The target is a cupin from Burkholderiales, with this sequence: MNMIKKSWTDLSAESISEEAIRALHRPQENFKIYVNTYEAGASVPAKAGHAFVLYVLAGSCKISGDGKEVALSAAEWISLEKGAYTFDVVGNEDLKLVKVFSLS

The starting nanobody, numbered sequentially like the target and not by an antibody scheme, was: EVQLVESGGGLVQPGGSLRLSCTTSTSILSLVILGWYRQAPGKQRELVASIMFYGKIDYADSMKGRFTISRDNARNTVFLEMNNLTTEDTAVYYCNAKKLLRSLTLTDYWGQGTQVTVSS

All structures and binding effects described here were computed, and none was measured.

Under Tyr54→Arg, in the binder's CDR2, the predicted interface with the target became far weaker than in the starting design, which served as the first template. The tyrosine had rested against target His25, Val53 and Trp77, whereas with arginine the binder could not be placed reliably. A patch made of two rings and a branched hydrocarbon probably suited an aromatic side chain much better than a flexible, charged one. The template was kept.

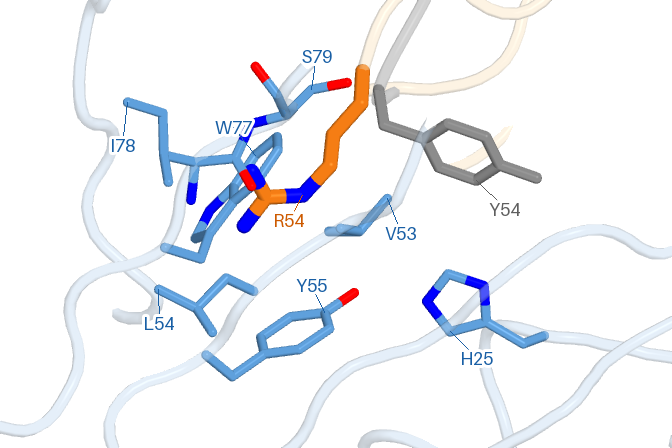
Tyr54→Arg is laid onto the template's pose, with the old side chain in gray, the new one in orange, and target His25, Val53, Tyr55, Trp77 and Ser79 among the residues in blue. Throughout, dashed lines are the polar contacts of just the one model drawn; the text goes by what most predictions agree on, which may be fewer bonds.

In the Ser30→Ala variant, predicted recognition of the target was poorer than in the template. Serine and alanine at this CDR1 position both only grazed target Asp10 and Leu11, and elsewhere binder Lys56 gained a contact with target Ser102. These contacts did not explain the decline. Ser30 was retained.

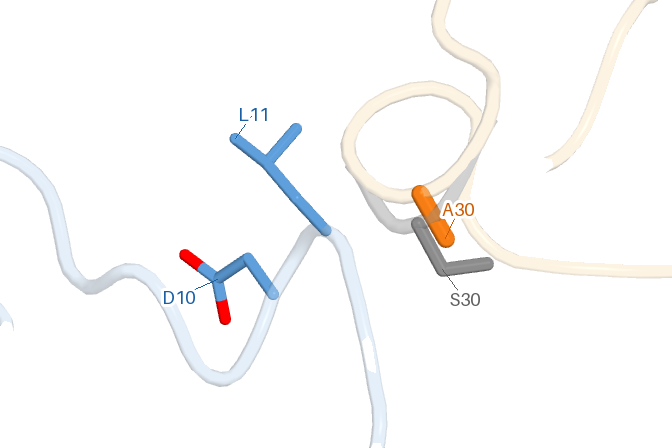
Ser30→Ala is shown beside target Asp10 and Leu11.

When it came to Phe53→Val, modelled binding got far worse. This CDR2 phenylalanine had sat among target Leu11, Leu24, His25 and Trp77, and the variant had no dependable bound arrangement. Valine is also hydrophobic, but it is short and branches close to the backbone, so it probably could not span the surface that the ring had covered. The change was dropped.

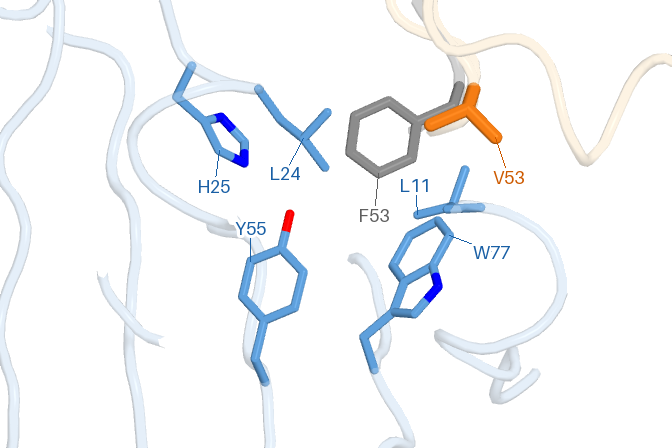
Phe53→Val is overlaid on the template's pose among target Leu11, Leu24, His25, Tyr55 and Trp77.

Set against the template, the CDR3 pair Leu100→Ile and Arg102→Tyr came out far worse in predicted binding. Binder Leu100 had touched target Trp8 and Leu24, while binder Arg102 had lain against target Glu14. With both replaced, the binder's position became uncertain. Moving the branch point of the leucine could have spoiled a hydrophobic fit, and removing the arginine could have cost an attraction to the glutamate, but the two effects could not be separated. Neither change was kept.

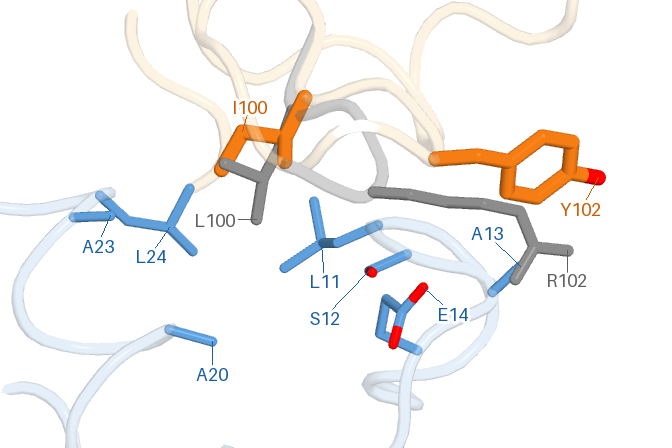
Leu100→Ile and Arg102→Tyr are laid onto the template's pose near target Leu11, Ser12, Glu14, Ala20, Ala23 and Leu24.

The model suggested that Leu100→Phe left affinity for the target far lower than before. The leucine's contacts with target Trp8 and Leu24 gave way to a complex with no trustworthy geometry. Hydrophobicity alone was evidently not enough here, and a larger, rigid ring may have fitted poorly against these helical residues. Leu100 stayed.

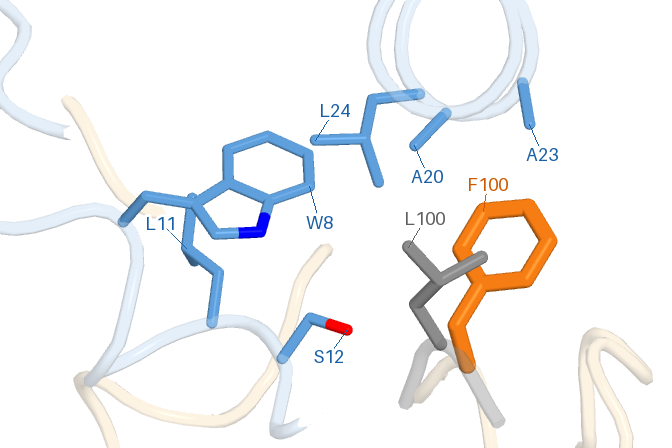
Leu100→Phe is superimposed on the template's pose with target Trp8, Leu11, Ser12, Ala20, Ala23 and Leu24.

Under Ser103→Asp, in CDR3, the predicted interface became stronger. Neither serine nor aspartate made a lasting contact with the target, so direct interactions did not account for the gain. An effect on the loop's shape or on the binder's charge was possible. This variant became the template.

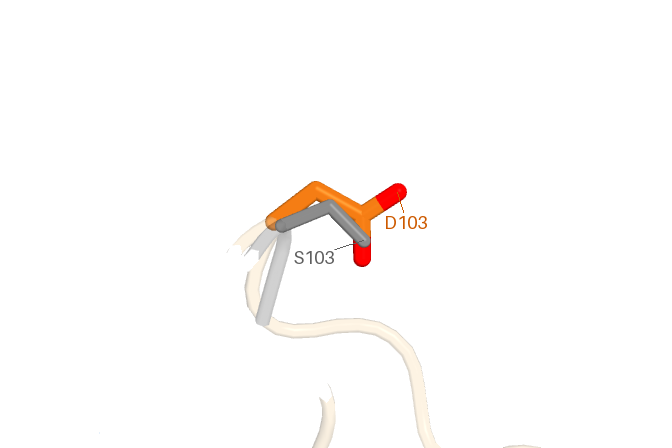
Ser103→Asp is shown with no target residue near enough to be drawn.

In the variant combining Phe53→Tyr and Tyr54→Leu, computed recognition of the target was far poorer than in the new template. There, binder Phe53 met target Leu11, Leu24 and Trp77, and binder Tyr54 met target His25, Val53 and Trp77. The variant could not be positioned with confidence. It added a hydroxyl to a largely nonpolar site and removed the neighboring ring, and either might have done the damage. Both changes were discarded.

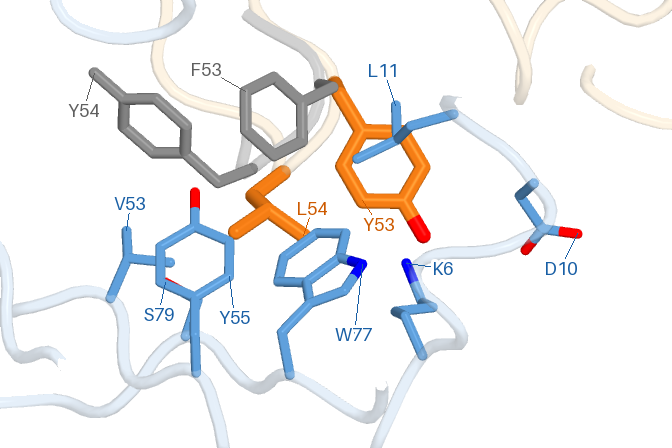
Phe53→Tyr and Tyr54→Leu are laid onto the template's pose beside target Lys6, Asp10, Leu11, Val53, Tyr55, Trp77 and Ser79.

As for Phe53→Trp, predicted binding got worse. Tryptophan kept the contacts with target Leu11, Leu24 and Trp77, reached target His25 and formed a hydrogen bond to target Tyr55. Nearby, binder Val32 picked up target Leu11, while binder Tyr54 gained a hydrogen bond to target Ser102 but lost touch with target His25. The larger ring may have been accommodated at its neighbor's expense. Added contacts did not amount to a better design, and Phe53 remained.

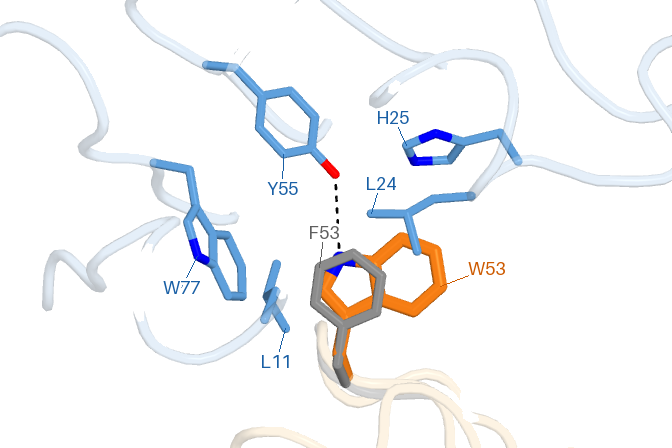
Phe53→Trp is shown among target Leu11, Leu24, His25, Tyr55 and Trp77.

Compared with the template, Phe53→Met was predicted to bind far worse. Where phenylalanine had nestled against target Leu11, Leu24 and Trp77, methionine yielded no reliable placement. It is longer than valine and similarly nonpolar, so this result, together with the milder loss for tryptophan, suggested that the site favored a flat aromatic face. The template was unchanged.

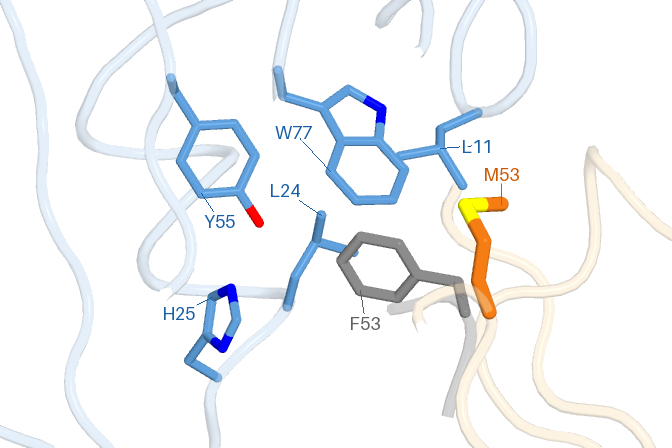
Phe53→Met is overlaid on the template's pose with target Leu11, Leu24, His25, Tyr55 and Trp77.

The model indicated that Thr107→Glu left affinity higher than before. This CDR3 position had no persistent contact with the target in either form, so the contacts offered no explanation. Like Asp103, the glutamate added negative charge outside the contact surface, which hinted at an indirect effect. Glu107 joined Asp103 in the template.

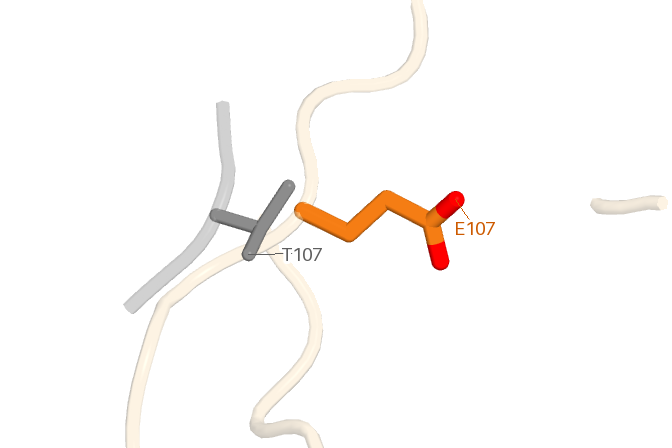
Thr107→Glu is shown without target residues, as none lies close by.

Under Ile57→Ala, in CDR2, the modelled interface became far weaker. Neither residue touched the target steadily, yet contacts shifted elsewhere. Binder Tyr54 lost a backbone hydrogen bond to target Ser79 that was present in the current template, and binder Leu29 parted from target Asp10. New contacts from binder Val32 to target Leu11 and from binder Lys56 to target Ser102 did not compensate. The isoleucine may have braced the loop that presents the aromatic pair, and it was retained.

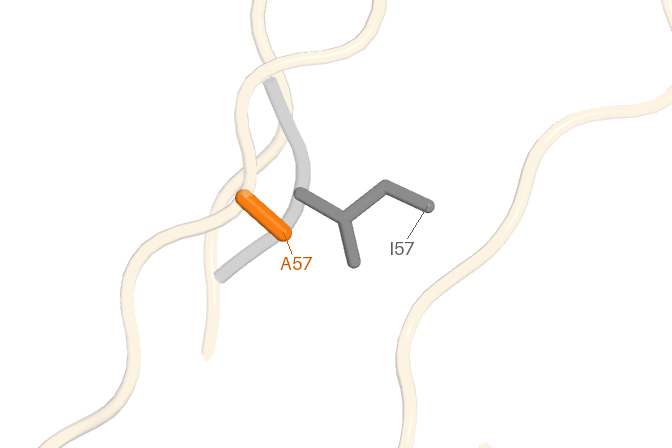
Ile57→Ala is shown with no target residue within drawing range.

In the variant carrying Phe53→Val and Tyr54→Phe, predicted recognition was far poorer than in the template. The original rings had together covered target Leu11, Leu24, His25, Val53 and Trp77, but no convincing complex emerged for the variant. Valine at binder position 53 had already been very damaging alone and could have sufficed here, so the value of the tyrosine's hydroxyl remained unknown. Neither change went forward.

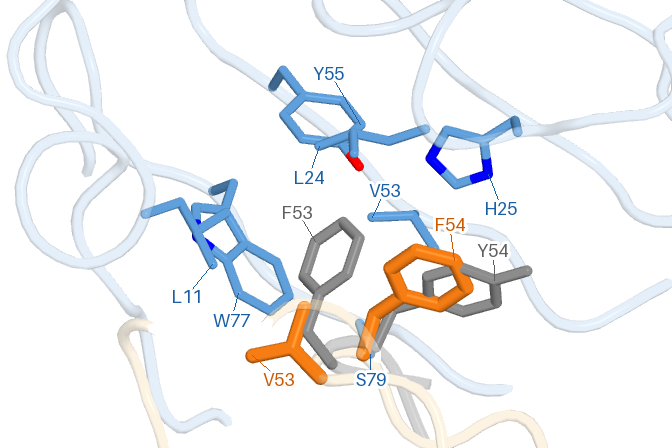
Phe53→Val and Tyr54→Phe are laid onto the template's pose among target Leu11, Leu24, His25, Val53, Tyr55, Trp77 and Ser79.

When it came to Leu29→Ile with Ile33→Glu, both in CDR1, computed binding got better. Isoleucine at position 29 leaned on target Asp10 just as leucine had, and position 33 made no stable target contact before or after. The contacts thus left the gain unexplained, and neither change could be credited alone, although an acidic residue had again appeared outside the contact surface. Both entered the template, alongside Asp103 and Glu107.

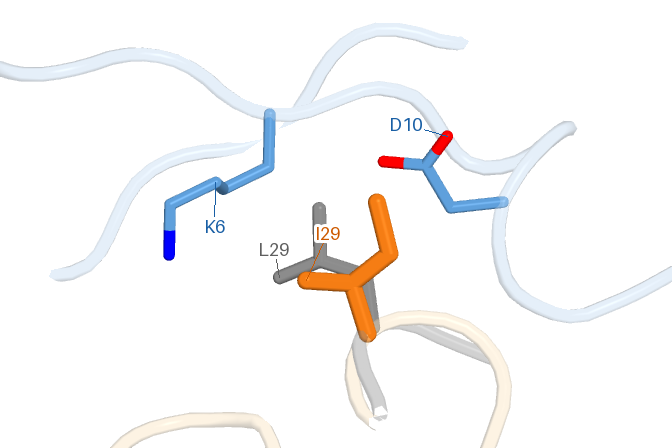
Leu29→Ile is shown beside target Lys6 and Asp10.

Relative to that template, Ile29→Leu with Glu33→Arg came out far worse in predicted binding. Binder Ile29 had touched target Asp10 and binder Glu33 had lacked a steady partner, while the variant had no well-defined position on the target. Leu29 had been compatible with a defined complex in earlier templates, so suspicion fell mainly on Arg33, whose positive charge or bulk may have disturbed the binding loops. Ile29 and Glu33 were kept.

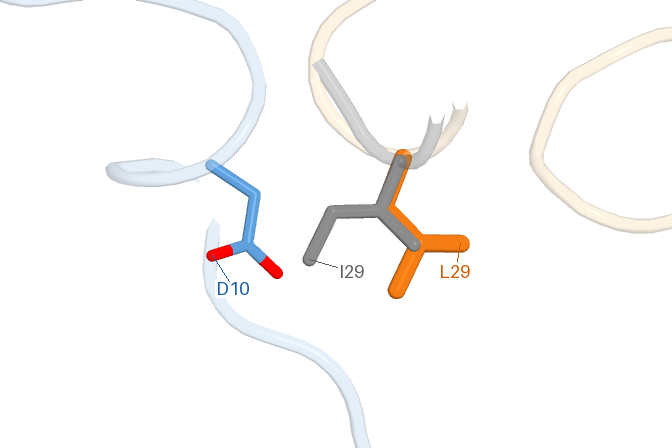
Ile29→Leu is superimposed on the template's pose next to target Asp10.

The model suggested that Val32→Ser left affinity about where it was. The CDR1 valine had lain against target Leu24, which the smaller, polar serine only brushed. That hydrophobic contact apparently contributed little, perhaps because binder Phe53 and Leu100 also covered the same leucine. With no clear gain, the template kept Val32.

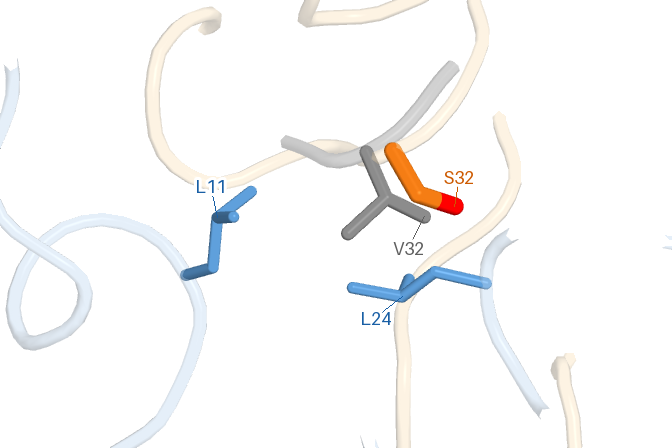
Val32→Ser is shown near target Leu11 and Leu24.

Under Tyr54→Leu, this time alone, the predicted interface became far weaker. Tyrosine had contacted target His25, Val53 and Trp77 and made the backbone hydrogen bond to target Ser79, but leucine gave no credible binding geometry. Since leucine is nonpolar and uncharged, the loss pointed to a need for the tyrosine's shape, reach or aromatic character. The change was rejected.

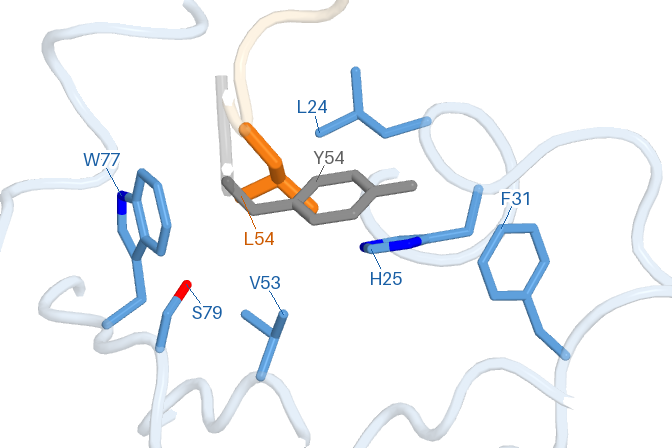
Tyr54→Leu is shown with target Leu24, His25, Phe31, Val53, Trp77 and Ser79.

In the Tyr54→Thr variant, modelled recognition of the target was far poorer than in the template. The binder shifted to a different placement, in which threonine merely skimmed target Glu14 and no longer met target His25, Val53, Trp77 or Ser79. A hydroxyl on a short side chain did not substitute for tyrosine, whose ring probably helped to fix the binder's orientation. Tyr54 stayed.

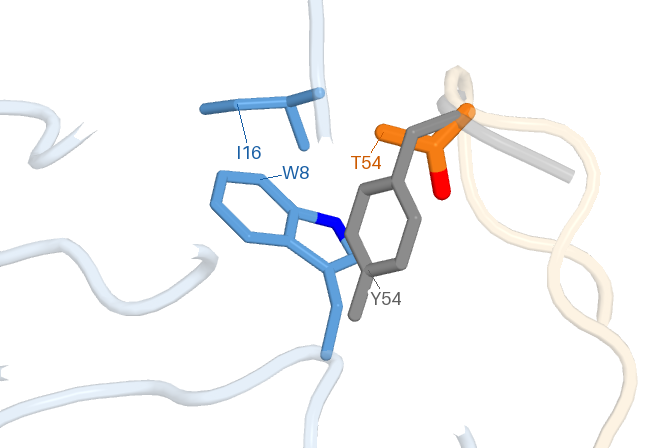
Tyr54→Thr is shown with the old binder laid onto the new pose, near target Trp8 and Ile16.

As for Tyr54→Glu, predicted binding got far worse. Glutamate still touched target Val53 and Trp77, but the contact with target His25 and the backbone hydrogen bond to target Ser79 were gone. Holding a carboxylate against nonpolar groups costs it favorable interactions with water, which may be why an acidic residue fared so differently here than outside the contact surface. The change was not adopted.

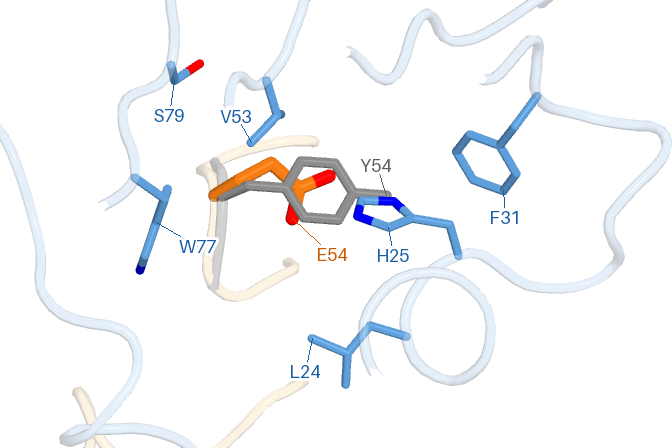
Tyr54→Glu is shown among target Leu24, His25, Phe31, Val53, Trp77 and Ser79.

The best design overall carried Leu29→Ile, Ile33→Glu, Ser103→Asp and Thr107→Glu. It was predicted to bind far better than the starting nanobody, and its interface was modelled with confidence. Its sequence was: EVQLVESGGGLVQPGGSLRLSCTTSTSIISLVELGWYRQAPGKQRELVASIMFYGKIDYADSMKGRFTISRDNARNTVFLEMNNLTTEDTAVYYCNAKKLLRDLTLEDYWGQGTQVTVSS

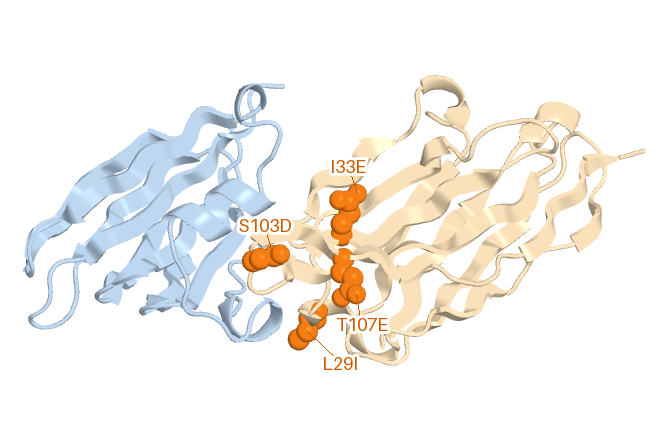
The whole final complex is shown with the target in pale blue, the binder in pale orange, and the changed side chains Ile29, Glu33, Asp103 and Glu107 as orange spheres.

Against this target, the predictions favored above all an aromatic pair in the binder's CDR2. Phe53 lay against target Leu11, Leu24 and Trp77, and Tyr54 lay against target His25, Val53 and Trp77 with a backbone hydrogen bond to target Ser79. In CDR3 they favored leucine over phenylalanine at position 100, facing target Trp8 and Leu24. Binder Arg102 formed a salt bridge with target Glu14 in the final design, and binder Leu104 met target Glu19 and Ala20, though the former was never changed alone and the latter never at all. In CDR1, either leucine or isoleucine at position 29 reached target Asp10, and position 32 tolerated serine.

The predicted gains came with acidic residues outside the contact surface, at binder positions 103 and 107 and, together with Ile29, at position 33. The predictions argued against valine, methionine or tryptophan at binder position 53, against charged, small or aliphatic replacements for Tyr54, and probably against arginine at position 33. They also disfavored trimming Ser30 or Ile57 to alanine, even though those residues made little or no contact with the target.